# Substitutions in an antibody Fv against a carrier domain-containing protein

The target was a carrier domain-containing protein from Pseudomonadota.

Target sequence: MGDTEISLATLWAELLNVDRVGRHDHFFELGGHSLLAVSLIGRLRQEGIDANVKALFEQPTLWEYAEITERMEMVL

Starting heavy chain (HC) and light chain (LC), each numbered sequentially: VH: QVQLQETGGGLVQPGASMKLSCKASGFSIGEHMIYWVRQRPGQGLEWVAWISSKESGTDYNDKVKGRATITRDTSSNTAYLQMSSLTSEDTAVYYCARGPGMLKYWGQGTTVTVSS VL: DIVLTQTPLTLPVSPGQRATISCRASQSLLIEDLYMLQWYQQKPGQPPKLLVYWADDLASGVPARFSGSGSGTDFTLTIHPVEPEDFATYFCQQSLNYGPTFGGGTKLEIK

Here is the predicted structure of the unmutated complex.
Amino acid sequence: MGDTEISLATLWAELLNVDRVGRHDHFFELGGHSLLAVSLIGRLRQEGIDANVKALFEQPTLWEYAEITERMEMVL
Amino acid sequence: QVQLQETGGGLVQPGASMKLSCKASGFSIGEHMIYWVRQRPGQGLEWVAWISSKESGTDYNDKVKGRATITRDTSSNTAYLQMSSLTSEDTAVYYCARGPGMLKYWGQGTTVTVSS
Amino acid sequence: DIVLTQTPLTLPVSPGQRATISCRASQSLLIEDLYMLQWYQQKPGQPPKLLVYWADDLASGVPARFSGSGSGTDFTLTIHPVEPEDFATYFCQQSLNYGPTFGGGTKLEIK
């Protein structure tokens, strides 16, 4: 699990109130509804990642979303 | 060929309990969010409960909180809804459905009738 | 709770005509650029069948004569042309949170 996946797994676990998130776990199947997705996106944007909810709906597993967020990452 | 099949309905007396089963085939029930939704005679649809994938959470409609429990047994690929203290307002067809959010896959339903 | 109000309660139409069914939400269903609203068809003795998700995306296998539209709090399901197999009850459903609520239903009847 790469550094991006580990960071996302920690954030997902916090937002979803679960002990851990594995790389094949699905955000919405874990109980992550649309309002929690907005919270996730807000946290990612605070760290400079231009994320959106639609991308999470399209690639909702941890590893898939980690790859997307790596491509969206802003390097300053 | 995702399929869901409810069983366990029937005639029950007020104050009794019931346990409904939702058998899944074509997918692992532990990997998906499962909902129970009911429909009273001649009325619309009402969410009852959901259980998230990987045993991470459950939630219930306020009308059934305190007397309903949703569970899952991955070895039998089956989800369950237990309800106690049944009243005539619990008379409905009970469906299980696969989430999250939008409900593409539904079972055929099982009818619960609560009467004295 | 998010209340969904459907109109009309009963809609008589003839095959070949256009049917328009409305669903109004008690609050906005917008999440970024998506509206968290679904439409279902239900025939007697059968479970609901998903037709439309996110207000305007057609579910797989649903005929193109079905379409969804709307924004904010006001949504419509349109069937054109109505076919004999379309006479059924239609429900809207919100997925803004996972305590979903459903509209009261619109029964599409043969005129």

All structures and binding effects described here were predicted by computation, not measured.

## Variant 1: aspartate in place of HC Ser56

Introducing aspartate in place of HC Ser56 gave no shift in predicted binding. Serine had touched target Val18 and hydrogen-bonded to the target's Leu30 backbone. Aspartate made no lasting contact, and HC Ser53 also lost its bond to Leu30, suggesting that these interactions contributed little. The starting design remained the parent sequence.

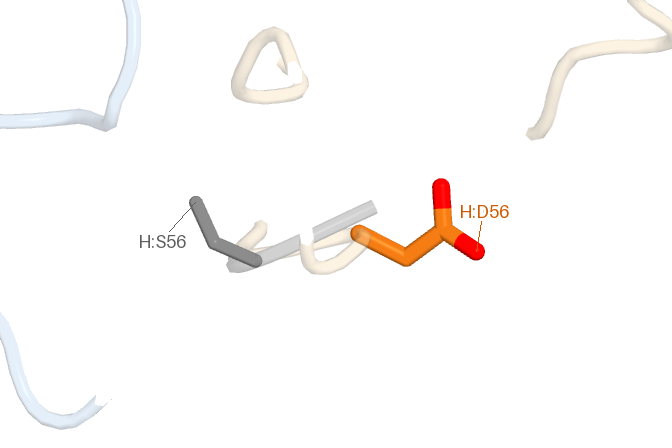
Aspartate (orange) in place of HC Ser56 (gray, overlaid on the new pose), with no target residue (blue in close-ups) near enough to draw. In every panel, a dashed line is a polar contact in that particular model; a bond that most other predictions lack is treated as absent in the text.

## Variant 2: isoleucine in place of HC Pro100

The substitution of isoleucine in place of HC Pro100 enhanced predicted affinity. Both residues, in CDR-H3, rested against target Phe28 and Glu29, so the contacts alone did not explain the gain. Isoleucine may have fitted that surface more closely or freed the loop from proline's constraint. It joined the parent sequence.

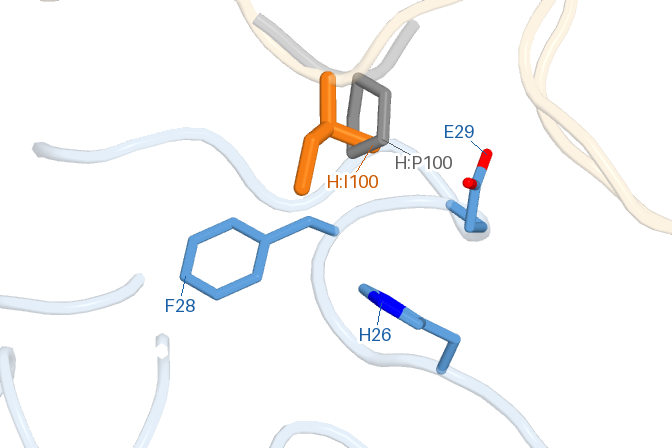
Isoleucine in place of HC Pro100, beside target His26, Phe28 and Glu29.

## Variant 3: threonine in place of HC Ser56

Threonine in place of HC Ser56 made modelled binding no different. Despite keeping a hydroxyl, it lost serine's contacts with target Val18 and Leu30, again suggesting that this CDR-H2 position mattered little. Serine stayed.

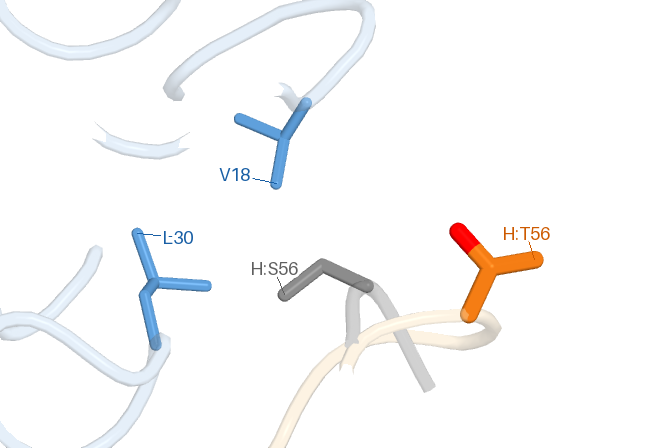
Threonine in place of HC Ser56, near target Val18 and Leu30.

## Variant 4: glutamine in place of HC Ser53, arginine in place of LC Ile31

With glutamine in place of HC Ser53 and arginine in place of LC Ile31, the target was predicted to be engaged far worse than by the parent sequence. Serine had hydrogen-bonded to the backbone of target Glu29 and Leu30, while isoleucine had nestled against target Ser34, Val38 and Val53. The variant could not be placed reliably, leaving its contacts unknown. Crowding at the backbone or charge on a largely nonpolar patch could have been responsible. Neither substitution was kept.

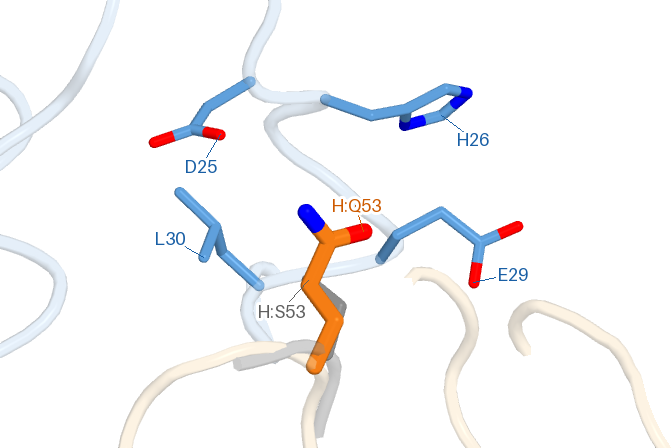
Glutamine in place of HC Ser53, overlaid on the earlier pose with target Asp25, His26, Glu29 and Leu30.

## Variant 5: tyrosine in place of HC Glu55, lysine in place of HC Gly57

The change to tyrosine in place of HC Glu55 and lysine in place of HC Gly57 helped predicted binding. Neither original CDR-H2 residue had held a consistent contact. Tyrosine lay against target Val18, Arg20 and Leu30 and hydrogen-bonded to the Arg20 backbone. Lysine touched target Asn17 and Val18 and bonded to the Asn17 backbone. The broader interface probably outweighed the loss of HC Ser56's bond to Leu30, though the credit could not be divided. Both entered the parent sequence.

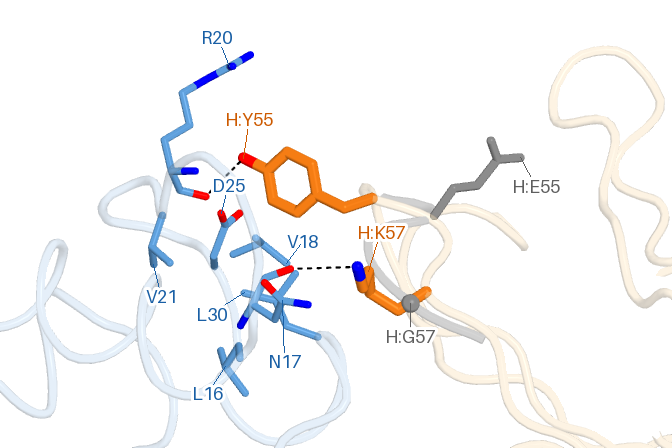
Tyrosine and lysine in place of HC Glu55 and Gly57, near target Asn17, Val18, Arg20 and Leu30.

## Variant 6: valine in place of LC Glu32

Introducing valine in place of LC Glu32 brought a decline in computed binding. This CDR-L1 glutamate had formed a salt bridge with target Arg45, touched target Asn52 and Val53, and hydrogen-bonded to the Val53 backbone. Short, nonpolar valine retained only the packing against Val53, so the missing polar interactions were the likely cost. Glutamate stayed.

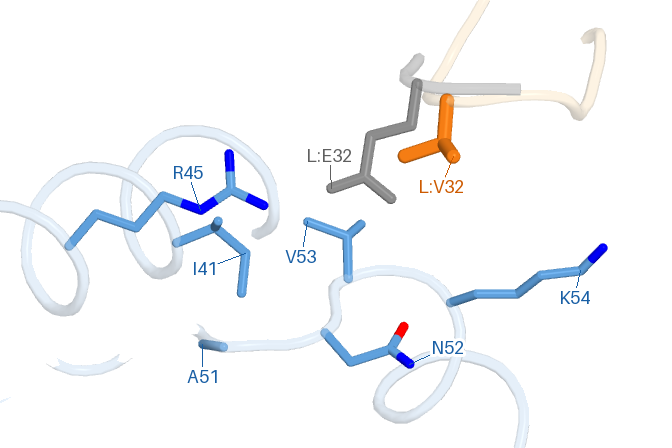
Valine in place of LC Glu32, near target Arg45, Asn52 and Val53.

## Variant 7: valine in place of HC Lys54

The substitution of valine in place of HC Lys54 was neutral for predicted affinity. Lysine's salt bridge with target Asp25 gave way to nonpolar contact with target Leu30, while HC Tyr55 picked up a hydrogen bond to Asp25. These exchanges may have balanced out. Lysine was retained.

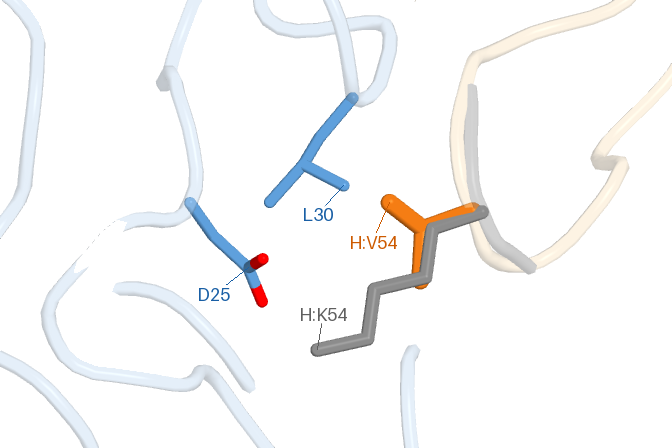
Valine in place of HC Lys54, beside target Asp25 and Leu30.

## Variant 8: tyrosine in place of HC His32

Tyrosine in place of HC His32 left expected binding about the same. Either ring in this CDR-H1 position leaned on target Glu29, but only histidine hydrogen-bonded to it, so that bond appeared dispensable here. The parent sequence kept histidine.

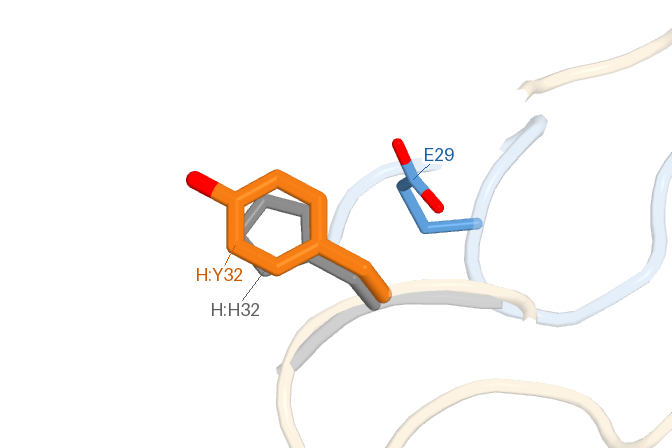
Tyrosine in place of HC His32, beside target Glu29.

## Variant 9: proline in place of HC Ile100

With proline back in place of HC Ile100, the modelled Fv engaged the target worse than the parent sequence did. Contact with target Phe28 and Glu29 persisted, but CDR-L3 changed partners: LC Tyr98 lost target Gly31 and Gly32, while LC Ser95, Leu96 and Asn97 gained contacts with target Ser34 or Leu35. The reversal supported the earlier preference for isoleucine, which stayed.

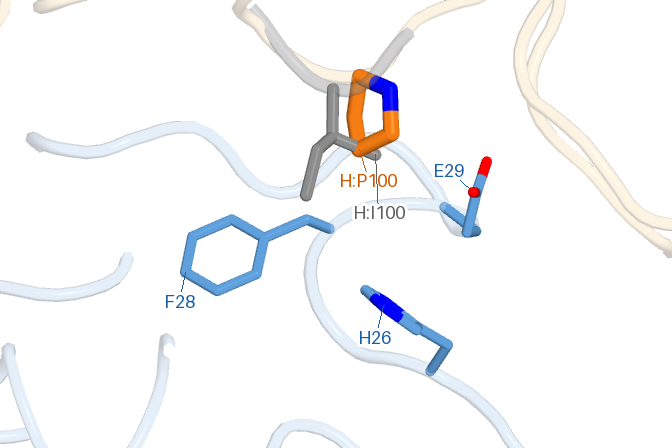
Proline in place of HC Ile100, beside target His26, Phe28 and Glu29.

## Variant 10: threonine in place of LC Tyr98

The change to threonine in place of LC Tyr98 was neutral for predicted binding. Tyrosine had covered target Gly31, Gly32 and His33 and bonded to the backbone of target Phe28 and Gly32. Threonine touched only His33, which LC Asn97 no longer reached, while HC Lys54 gained contact with target Leu30. The large ring therefore seemed replaceable, but threonine was not adopted.

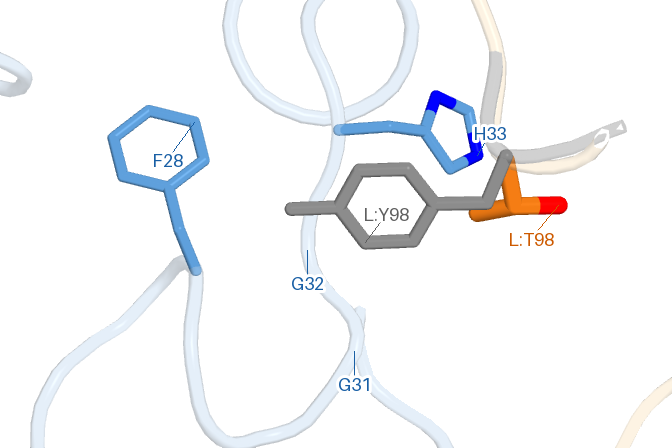
Threonine in place of LC Tyr98, near target Phe28, Gly31, Gly32 and His33.

## Variant 11: asparagine in place of HC Ser52

Introducing asparagine in place of HC Ser52 produced a decline in predicted binding. It kept serine's contact with target Leu30 and added a bond to that residue's backbone, while HC Tyr55 bonded to target Asp25. However, HC Lys57 lost its bond to target Asn17 and its contact with target Val18. The larger side chain may have unsettled CDR-H2 despite the new bonds. Serine stayed.

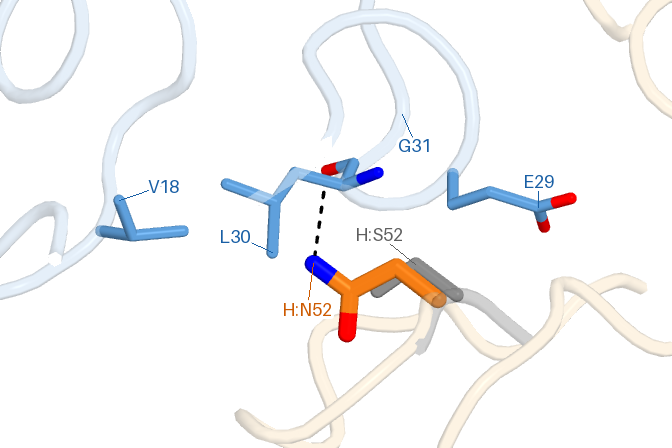
Asparagine in place of HC Ser52, near target Val18, Glu29, Leu30 and Gly31.

## Variant 12: tyrosine in place of HC His32, proline in place of HC Ile100

The substitutions of tyrosine in place of HC His32 and proline in place of HC Ile100 greatly reduced computed affinity. Packing against target Phe28 and Glu29 survived, but histidine's hydrogen bond to Glu29 did not. Tyrosine alone had been neutral and proline alone less damaging, so that bond may have mattered more without isoleucine. The pair was dropped.

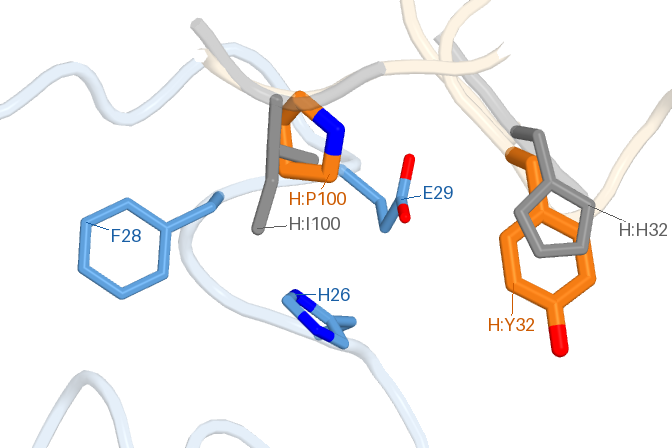
Tyrosine and proline in place of HC His32 and Ile100, with target His26, Phe28 and Glu29.

## Variant 13: methionine in place of LC Glu32

Methionine in place of LC Glu32 made predicted binding weaker. It touched target Ile41, Asn52 and Val53, and HC Ile100 reached target Phe57. As with valine, though, the salt bridge to target Arg45 and the bond to the Val53 backbone disappeared. Extra nonpolar contact apparently could not replace them, and glutamate stayed.

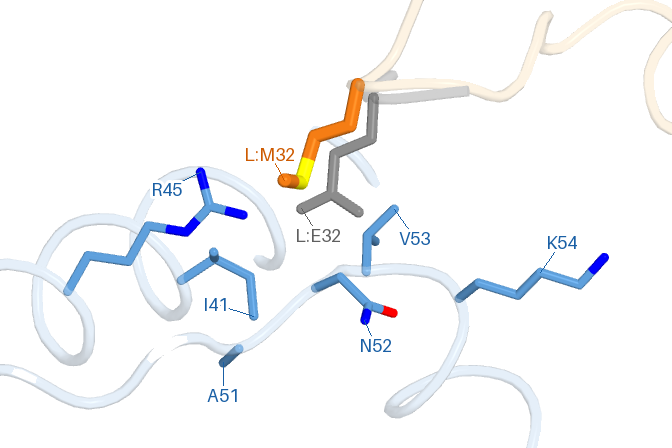
Methionine in place of LC Glu32, near target Ile41, Arg45, Asn52 and Val53.

## Variant 14: arginine in place of HC Tyr55

With arginine in place of HC Tyr55, predicted engagement of the target was worse than for the parent sequence. Arginine preserved tyrosine's contacts with target Val18, Arg20 and Leu30 and added a salt bridge to target Asp25. It also brought positive charge close to Arg20, and HC Lys54 lost its packing against Asp25. Repulsion plausibly outweighed the new bridge. Tyrosine was retained.

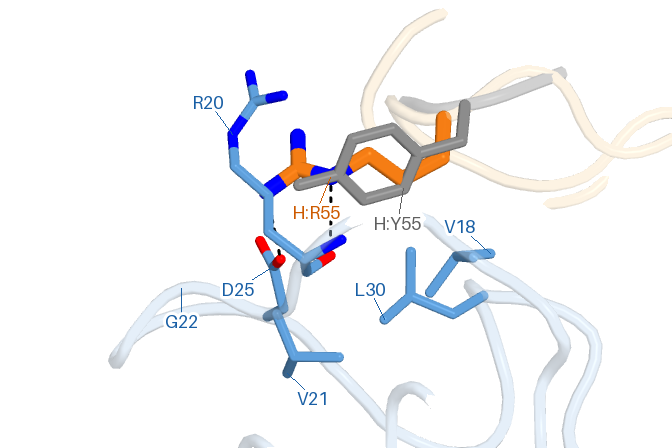
Arginine in place of HC Tyr55, near target Val18, Arg20, Asp25 and Leu30.

## Variant 15: lysine in place of HC Glu31, tyrosine in place of HC Ser53

The change to lysine in place of HC Glu31 and tyrosine in place of HC Ser53 hurt modelled binding. HC position 31 only grazed target Glu29 either way. Tyrosine kept the backbone-to-backbone bond with Glu29 and reached target Asp25 and Leu30, but serine's side-chain bond to the Glu29 backbone was lost. HC Lys57 also lost its bond to target Asn17 and its contact with target Val18. Bulk in CDR-H2 was a possible cause, although neither substitution was tested alone. Both were discarded.

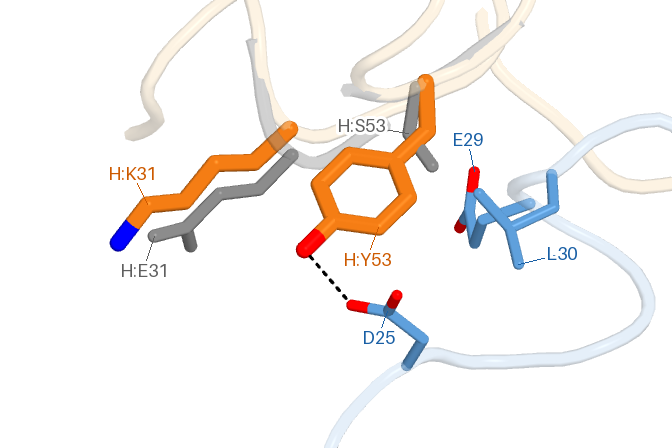
Lysine and tyrosine in place of HC Glu31 and Ser53, with target Asp25, Glu29 and Leu30.

## Variant 16: asparagine in place of LC Tyr98

Introducing asparagine in place of LC Tyr98 gave a large improvement in predicted binding. It still touched target His33 but exchanged tyrosine's bonds to the backbone of target Phe28 and Gly32 for one to the target's Gly31 backbone. Elsewhere, HC Lys54 gained target Leu30, HC Lys57 lost target Val18, and LC Leu34 lost target Phe57.

Because threonine had been neutral, smaller size alone was an unlikely explanation. The amide may have had the right reach for this glycine-rich loop, where the backbone was readily accessible. Asparagine joined the parent sequence.

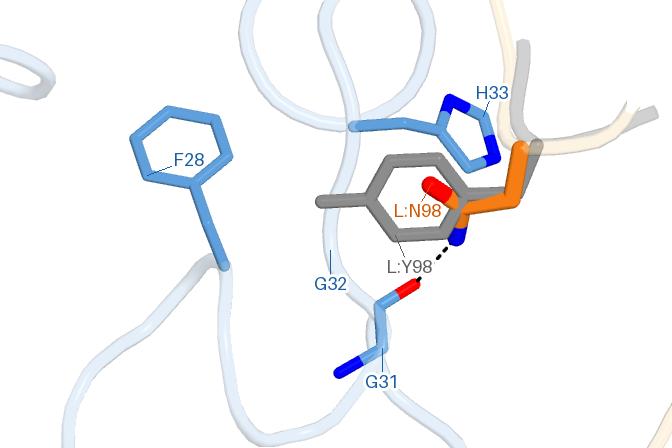
Asparagine in place of LC Tyr98, near target Phe28, Gly31, Gly32 and His33.

## Variant 17: serine in place of HC Lys57, tyrosine in place of LC Glu32

The substitutions of serine in place of HC Lys57 and tyrosine in place of LC Glu32 sharply reduced predicted affinity. Serine lost lysine's bond to the target's Asn17 backbone and merely brushed target Val18. Tyrosine lay against target Val38, Ile41, Arg45 and Val53 but lacked glutamate's salt bridge and hydrogen bond. HC Ser53 also lost its bond to target Leu30. Polar losses on both chains may have contributed, and neither substitution was kept.

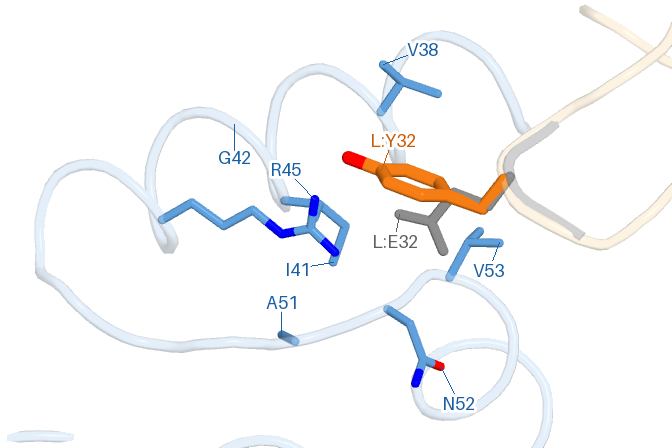
Tyrosine in place of LC Glu32, near target Val38, Ile41, Arg45 and Val53.

## The resulting design

The best design was variant 16, carrying HC Tyr55, Lys57 and Ile100 together with LC Asn98. It was predicted to bind far better than the starting Fv.

Final sequences: VH: QVQLQETGGGLVQPGASMKLSCKASGFSIGEHMIYWVRQRPGQGLEWVAWISSKYSKTDYNDKVKGRATITRDTSSNTAYLQMSSLTSEDTAVYYCARGIGMLKYWGQGTTVTVSS VL: DIVLTQTPLTLPVSPGQRATISCRASQSLLIEDLYMLQWYQQKPGQPPKLLVYWADDLASGVPARFSGSGSGTDFTLTIHPVEPEDFATYFCQQSLNNGPTFGGGTKLEIK

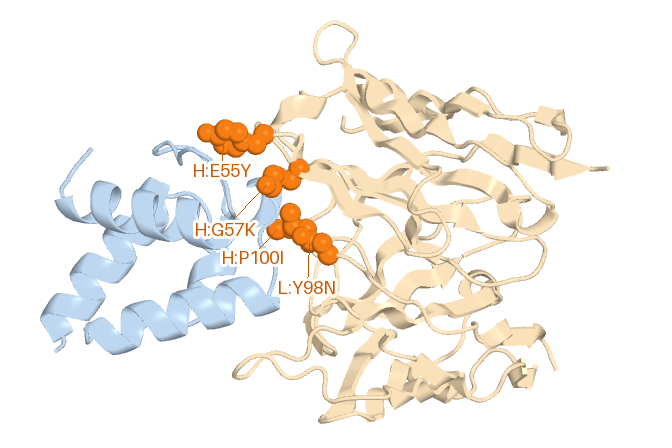
The whole final complex, with the target pale blue, the Fv pale orange and the side chains that differ from the start as orange spheres.

## What this target wanted from a binder

The predictions favored close contact along the target's Phe28 to His33 stretch. This meant nonpolar isoleucine over proline at HC 100, small serines at HC 52 and 53, and a short amide at LC 98 to bond with the target backbone. Nearby, they favored the pairing of aromatic HC Tyr55, against target Val18, Arg20 and Leu30, with long HC Lys57, reaching target Asn17. At LC 32 they favored a carboxylate facing target Arg45, with nonpolar LC Ile31 alongside. The evidence for HC 53, HC 57 and LC 31 came only from paired substitutions.

HC 32, 54 and 56 tolerated the single substitutions tried, without gain. The predictions argued against trading LC Glu32 for uncharged packing, placing arginine at HC 55 beside target Arg20, enlarging HC Ser52 and possibly Ser53, or restoring HC Pro100, especially together with HC Tyr32.